# Substitutions in an antibody Fv against Cold shock domain-containing protein E1

The binder, an antibody Fv, covers a patch of strands, loops and a short helix on Cold shock domain-containing protein E1, where exposed aromatic rings lie among charged and polar side chains. All structures and binding outcomes here come from computation, and none has been measured.

Target: GSSGSSGLRRATVECVKDQFGFINYEVGDSKKLFFHVKEVQDGIELQAGDEVEFSVILNQRTGKCSACNVWRVSGPSSG

Starting Fv: VH: EVQLQQSGAELVRPGALVKLSCKASGFTVTNKFIHWVKQRPEQGLEWIGWIKPSNGRTIYDPRFRGKASITADTSSNTAYLQLSSLTSEDAAVYYCATEEWSLEYNTFYWGQGTTLTVSA VL: DIQMTQSPSSLFASLGGKVTITCKASQDVYDFVAWFQHKPGKGPRLLIHYGSILQPGIPSRFSGSGSGRDYSFSISNLEPEDIATYYCLQEAYSSTFGGGTKLEIK

Computed backbone of the complex, before any changes:
Amino acid sequence: GSSGSSGLRRATVECVKDQFGFINYEVGDSKKLFFHVKEVQDGIELQAGDEVEFSVILNQRTGKCSACNVWRVSGPSSG
Amino acid sequence: EVQLQQSGAELVRPGALVKLSCKASGFTVTNKFIHWVKQRPEQGLEWIGWIKPSNGRTIYDPRFRGKASITADTSSNTAYLQLSSLTSEDAAVYYCATEEWSLEYNTFYWGQGTTLTVSA
Amino acid sequence: DIQMTQSPSSLFASLGGKVTITCKASQDVYDFVAWFQHKPGKGPRLLIHYGSILQPGIPSRFSGSGSGRDYSFSISNLEPEDIATYYCLQEAYSSTFGGGTKLEIK
Repeated sequence: GSSGSSGLRRATVECVKDQFGFINYEVGDSKKLFFHVKEVQDGIELQAGDEVEFSVILNQRTGKCSACNVWRVSGPSSG
Repeated sequence: EVQLQQSGAELVRPGALVKLSCKASGFTVTNKFIHWVKQRPEQGLEWIGWIKPSNGRTIYDPRFRGKASITADTSSNTAYLQLSSLTSEDAAVYYCATEEWSLEYNTFYWGQGTTLTVSA
Repeated sequence: DIQMTQSPSSLFASLGGKVTITCKASQDVYDFVAWFQHKPGKGPRLLIHYGSILQPGIPSRFSGSGSGRDYSFSISNLEPEDIATYYCLQEAYSSTFGGGTKLEIK
């Protein structure tokens, strides 16, 4: 999907574990972008295949990137 | 001023059920994460679970499933911990804490703790 | 379920010295390790978040490091106020405290 409006990115969720997951979005040396479930807006329970919008944040102290302000755009069955 | 006020000490019998409360003042809990933590003097800290009051989502340590139930009431700005089938192993101090989550910087406010005594 | 093995269980150190505490997770916790200071009669105080991020208001003599399954926490220039029990907490799989380290200063 297209990304670039207001710094927002769009991609699909690869997987979700207990309190974290990965988005299919390459950044830096990482082939996937990490997110913590507490970054998901309104507490939506994401699952693999969900399309999400998000911003990327660089933790300058660790050099690691992660997603923040994660919103579900659509589920696996885009309707 | 920000405060978390926990309910007072409880003395209960084995097999009973107890419900502890944690009321916030000076801020709202609706969009925060509320944690419950158990402390026994020789056992250290044990995380029980958290709730996000706005949607009721909970996550528990597997060791507390079936023992603990966490709920929240946004209208009274209060979270609750219910413990069932009490035994002497449940005797402890129970803390609640609110968390303002941020990936980089995080803030916790802790209640004063509630002492639970279980006696036959 | 995930275990956090914290070492040592107790430490004895001198004022002005340095101590290091470790936590080993039973599986990768993706840097989601926090470190707390706990003194009797008070709630725990968050010192380090996300493995290494020093929290606002916490002195720079506290530090955290590590990755994967292996995490370390250090206090340099020990002061009397540092007498406490310290806990690691993993936040990736539900959450799990380490067993704690009681720090005593002579």

Numbering is sequential along each chain. Binder residues are marked VH or VL, and unmarked residues are the target's. Each variant is built on and compared with the reference, the best design so far.

## 1. VH position 33

Changing VH phenylalanine 33 to glutamate is predicted to be severely damaging. In CDR-H1, the ring rests against Lys38 of the target's helix, whereas the variant cannot be placed reliably. Lys38 already pairs with VH Glu99, so a nonpolar surface probably serves it better than another carboxylate.

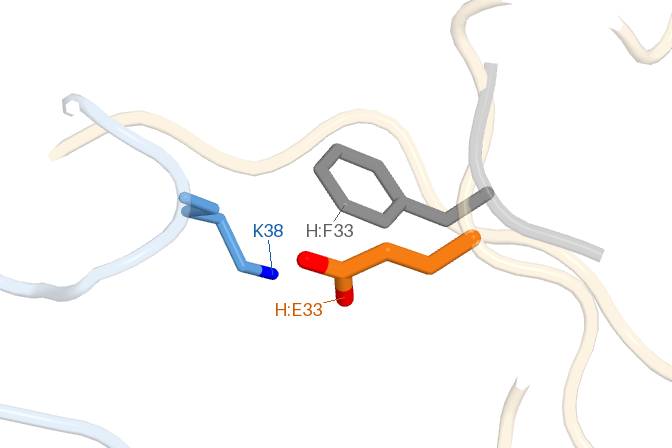
VH phenylalanine 33 to glutamate beside Lys38, with the old side chain gray, the new one orange and target residues blue. Only one of the repeated predictions is pictured each time, with dashes for its possible hydrogen bonds; the text goes by what most predictions agree on, which may be fewer bonds.

## 2. VL position 94

VL serine 94 to isoleucine is predicted to boost binding. This CDR-L3 residue switches its backbone hydrogen bond from Gln19 to Asp18 and now packs against Asp18, while VL Tyr93 picks up a backbone bond to Gln19. VH Arg57 trades its Glu45 salt bridge for a bond to the Ile44 backbone. Closer packing against the Asp18 loop plausibly explains the gain, and this variant becomes the reference.

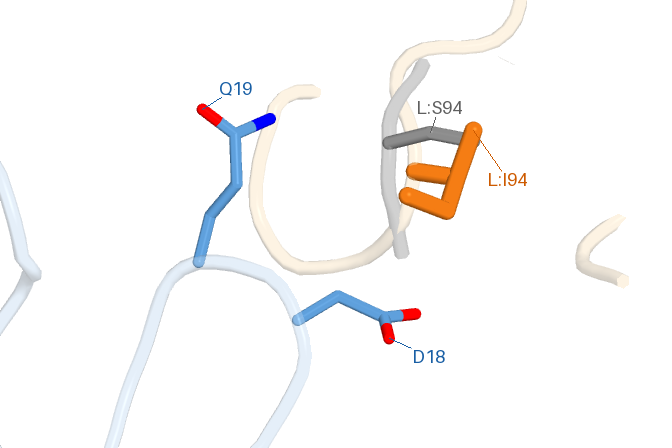
VL serine 94 to isoleucine, with Asp18 and Gln19.

## 3. VH positions 54 and 55

With VH serine 54 to isoleucine and VH asparagine 55 to serine, predicted affinity is higher. Position 54 only grazes Asp42 before and after. VH Asn55 bonded to the Asp42 and Gly43 backbone; the serine keeps the Gly43 bond and nestles against that glycine, as VH Lys52 now does. CDR-H2 may fit this loop more closely, though neither substitution is tested alone. Both carry forward.

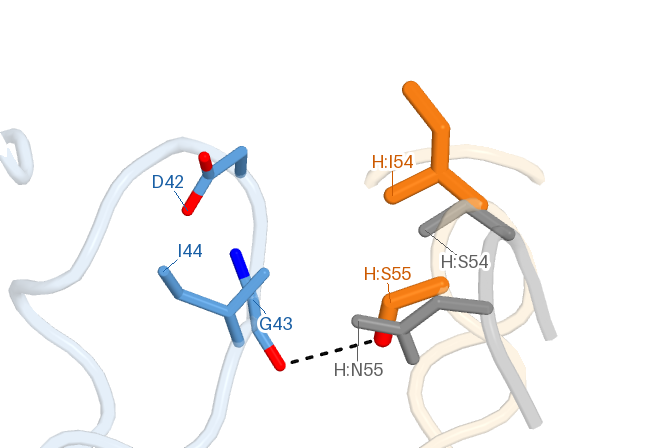
VH serine 54 to isoleucine and VH asparagine 55 to serine, with Asp42, Gly43 and Ile44.

## 4. VL position 93

VL tyrosine 93 to arginine is predicted to be tolerated. Arginine keeps the Phe20 packing and the backbone bond to Gln19, perhaps enough to preserve the fit. It loses contact with Asp18 despite its complementary charge, and VL Ile94 loses its bond there. Tyrosine stays.

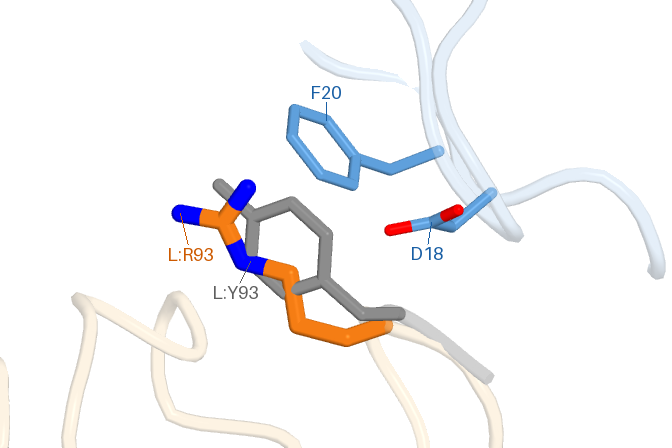
VL tyrosine 93 to arginine, with Asp18 and Phe20.

## 5. VH positions 54 and 103, VL position 94

Together, VH isoleucine 54 to asparagine, VH leucine 103 to arginine and VL isoleucine 94 to asparagine are predicted to diminish binding sharply. The two VH residues were peripheral, with VH Leu103 brushing Glu39, Ile57 and Ser66, while VL Ile94 sat against Asp18. All three become polar, but without a dependable pose the cause remains open.

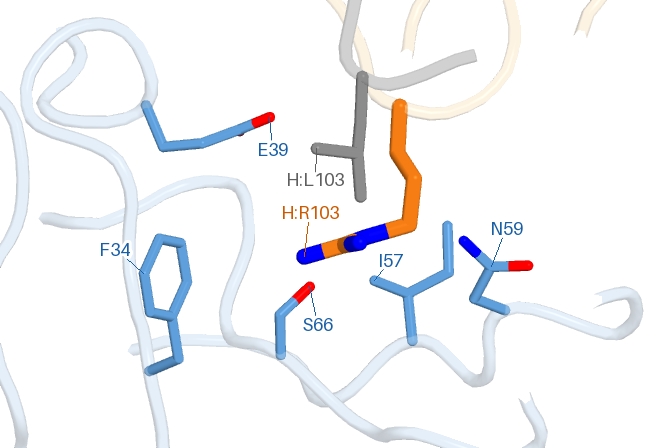
VH leucine 103 to arginine, overlaid on the reference pose, with Phe34, Glu39, Ile57, Asn59 and Ser66.

## 6. VL positions 52, 91 and 95

Changing VL serine 52, glutamate 91 and serine 95 all to glycine is predicted to be harmful. Position 91 keeps its backbone bonds to Gln19 and His36 but loses its Lys38 salt bridge. Position 95 stops bonding to Gln19, and position 52 remains marginal near Arg61. Lost polar contacts or a more flexible CDR-L3 could be responsible.

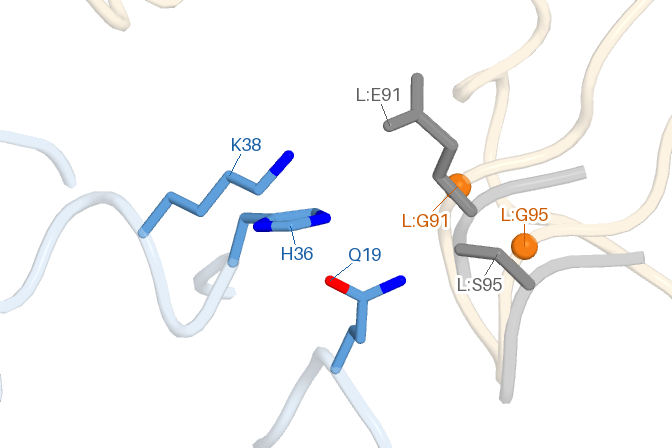
VL glutamate 91 and serine 95 to glycine, with Gln19, His36 and Lys38.

## 7. VH position 57, VL positions 30 and 95

The combination of VH arginine 57 to phenylalanine, VL tyrosine 30 to phenylalanine and VL serine 95 to asparagine is predicted to be advantageous. VH Phe57 gives up arginine's bond to the Ile44 backbone and lies across Gly43 as well as Glu45; glycine leaves room for a flat ring to approach the main chain. VL Phe30 still meets Phe20 and Phe34, and VL Asn95 still bonds to Gln19. Elsewhere, VL Tyr50 gains a bond to Asn59 and VL Tyr93 reaches Lys17. The credit cannot be divided, and all three enter the reference.

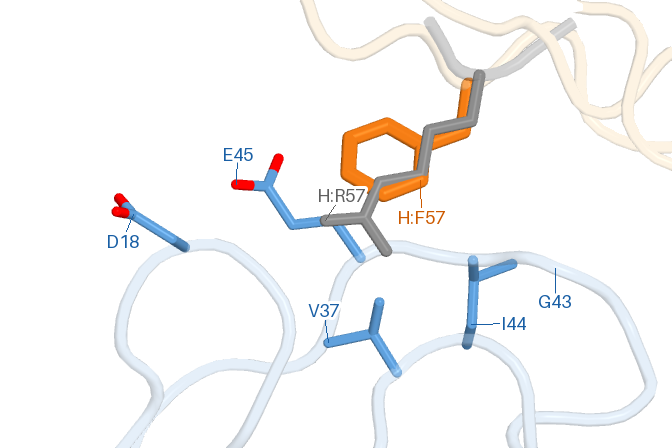
VH arginine 57 to phenylalanine, with Asp18, Val37, Gly43, Ile44 and Glu45.

## 8. VH position 52

VH lysine 52 to histidine is predicted to be harmless. Both side chains lean on Gly43, suggesting that the contact does not depend on lysine's charge. The reference keeps lysine.

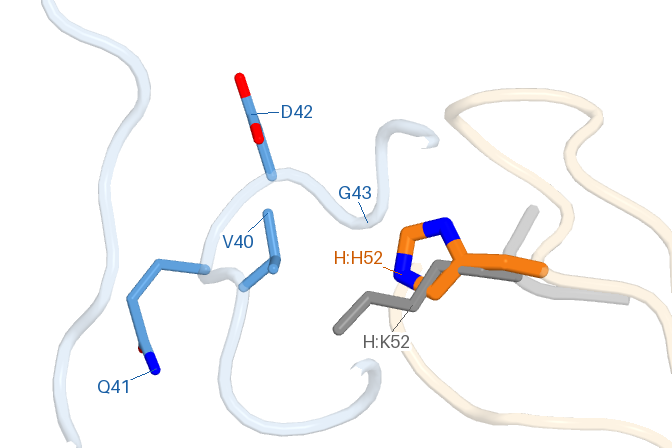
VH lysine 52 to histidine, with Val40, Gln41, Asp42 and Gly43.

## 9. VH position 54, VL positions 31 and 92

With VH isoleucine 54 to lysine, VL aspartate 31 to tryptophan and VL alanine 92 to tryptophan, predicted affinity is much lower. In the reference, VH Ile54 skims Asp42, VL Asp31 forms a salt bridge with Arg61, and VL Ala92 bonds to Gln19 backbone to backbone. No reliable pose emerges, so crowding by the tryptophans and loss of the charge pair are only possible explanations.

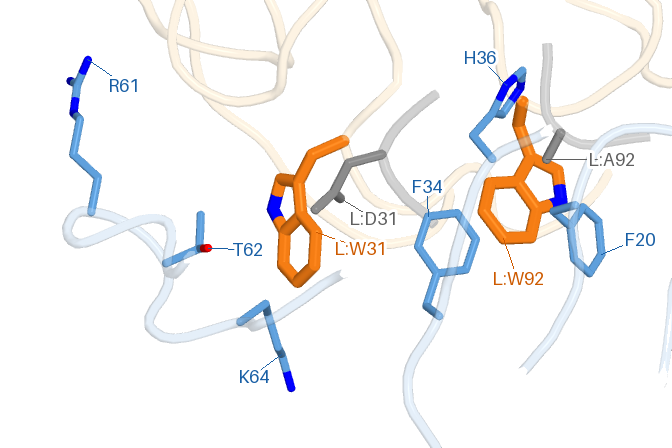
VL aspartate 31 and alanine 92 to tryptophan, with Phe20, Phe34, His36, Arg61, Thr62 and Lys64.

## 10. VH positions 50 and 57, VL position 30

VH tryptophan 50 to tyrosine, VH phenylalanine 57 to methionine and VL phenylalanine 30 to serine are jointly predicted to diminish binding. Tyrosine retains Gln19 and Lys38 but loses Val37, methionine holds Glu45 but not Gly43, and serine lets go of Phe20 and Phe34. Each sheds some packing, and any could contribute.

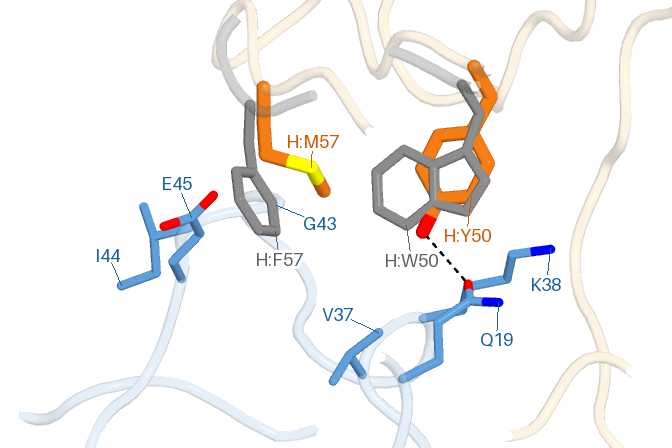
VH tryptophan 50 to tyrosine and VH phenylalanine 57 to methionine, with Gln19, Val37, Lys38, Gly43, Ile44 and Glu45.

## 11. VL position 94

On its own, VL isoleucine 94 to asparagine is predicted to be damaging. Asparagine still touches Asp18 but lacks the backbone bond. VH Phe57 also leaves Gly43, and VL Glu91 loses its Lys38 salt bridge, suggesting that isoleucine helps seat the whole Fv. This substitution may account for part of the larger drop in variant 5.

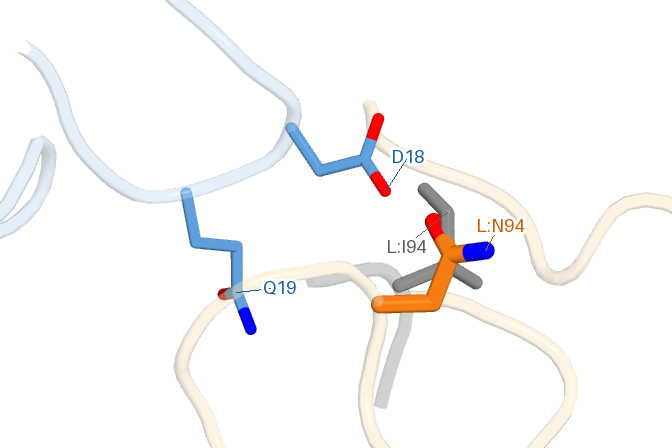
VL isoleucine 94 to asparagine, with Asp18 and Gln19.

## 12. VH position 33, VL positions 30 and 91

As a set, VH phenylalanine 33 to leucine, VL phenylalanine 30 to methionine and VL glutamate 91 to glycine are predicted to be tolerated. Leucine still packs against Lys38, and methionine against Phe20 and Phe34, so nonpolar bulk may suffice at both sites. Glycine again keeps the backbone bonds without the salt bridge, making that bridge a less likely sole explanation for variant 6. The reference stands.

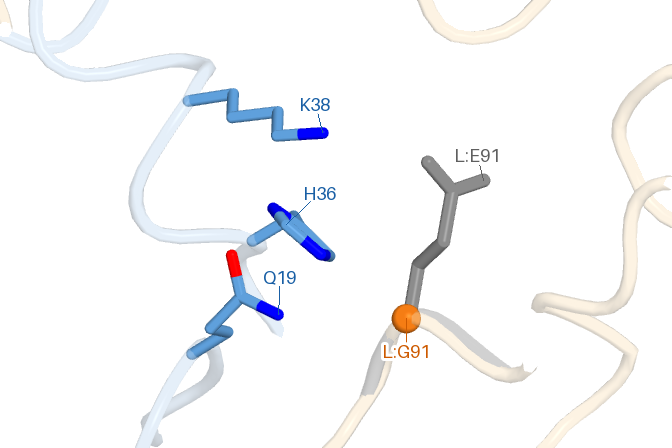
VL glutamate 91 to glycine, with Gln19, His36 and Lys38.

## 13. VH position 50

VH tryptophan 50 to aspartate is predicted to be very harmful. The indole bonds to Gln19 while covering Val37 and Lys38. Aspartate hardly reaches Lys38, and VH Phe57 slips off Gly43. A short, charged side chain probably leaves a gap between the target's loop and helix.

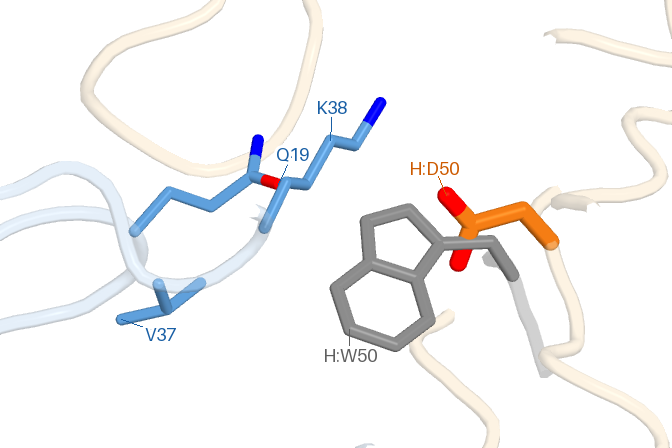
VH tryptophan 50 to aspartate, with Gln19, Val37 and Lys38.

## 14. VL positions 94 and 95

Predicted affinity is lower with VL isoleucine 94 to threonine and VL asparagine 95 to threonine. Both keep their contacts, and VL Thr94 adds a backbone bond to Gln19, so local bonding does not explain the decline. As in variant 11, VH Phe57 leaves Gly43, hinting that a polar residue at VL 94 shifts the fit, although position 95 may contribute.

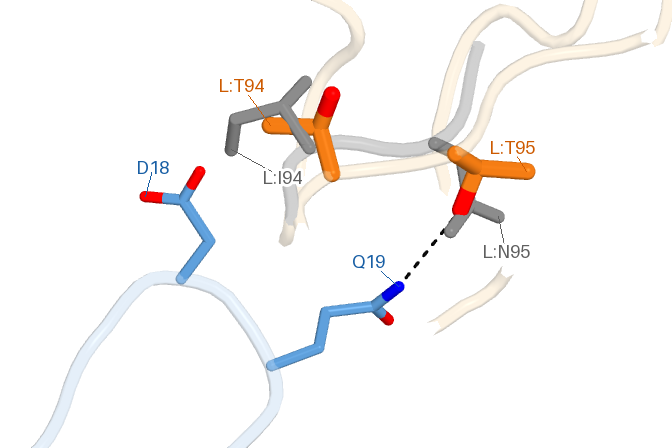
VL isoleucine 94 and asparagine 95 to threonine, with Asp18 and Gln19.

## 15. VH position 55

VH serine 55 to arginine leaves predicted affinity about the same. Arginine bonds to the backbone of Asp42 instead of Gly43 and still packs against Ile44, apparently an even exchange. Serine stays.

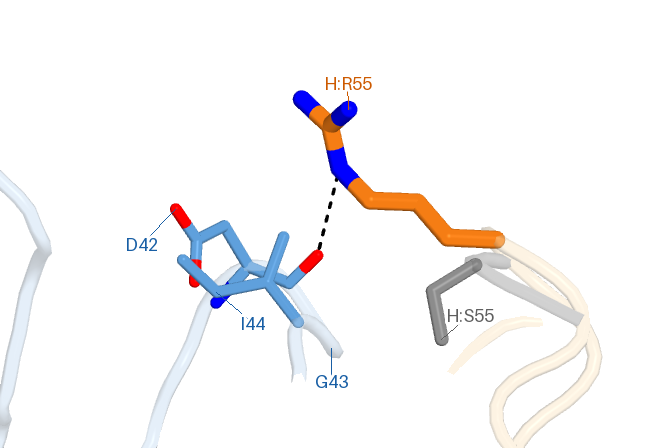
VH serine 55 to arginine, with Asp42, Gly43 and Ile44.

## What the predictions favor

The best design is variant 7, with predicted affinity far above that of the starting Fv. It carries the new residues VH Ile54, Ser55 and Phe57 and VL Phe30, Ile94 and Asn95.

Final Fv: VH: EVQLQQSGAELVRPGALVKLSCKASGFTVTNKFIHWVKQRPEQGLEWIGWIKPISGFTIYDPRFRGKASITADTSSNTAYLQLSSLTSEDAAVYYCATEEWSLEYNTFYWGQGTTLTVSA VL: DIQMTQSPSSLFASLGGKVTITCKASQDVFDFVAWFQHKPGKGPRLLIHYGSILQPGIPSRFSGSGSGRDYSFSISNLEPEDIATYYCLQEAYINTFGGGTKLEIK

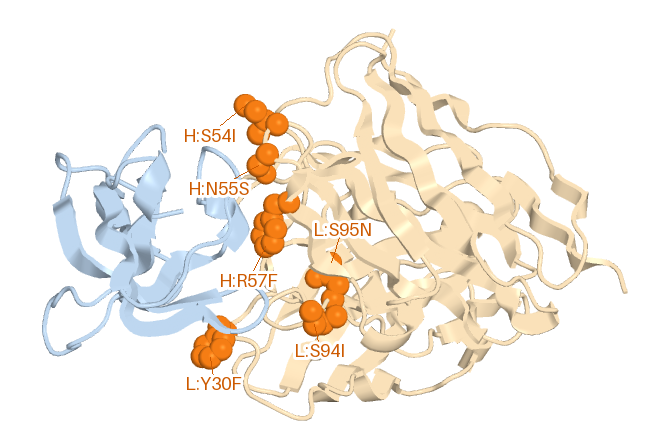
The final complex, with the target pale blue, the binder pale orange and side chains that differ from the start as orange spheres.

Around Lys38, the predictions favor a large aromatic at VH 50 and a nonpolar residue at VH 33, with VH Glu99 supplying the countercharge and VH Trp101 lying against His36 and Lys38. The Asp18–Gln19 loop is held largely by the backbone of VL 91 to 94, with isoleucine preferred at 94 and a hydrogen-bonding side chain at 95.

Phe20 and Phe34 suit a sizeable hydrophobic residue at VL 30, and VL Asp31 complements Arg61. The Gly43 loop accommodates a ring at VH 57, while VH 52 and 55 allow some variety.

The predictions argue against acids at VH 33 or 50, small polar residues at VL 94, and stripping several side chains from CDR-L3 at once. Paired tryptophans at VL 31 and 92 are also suspect, though they were tested only alongside another substitution.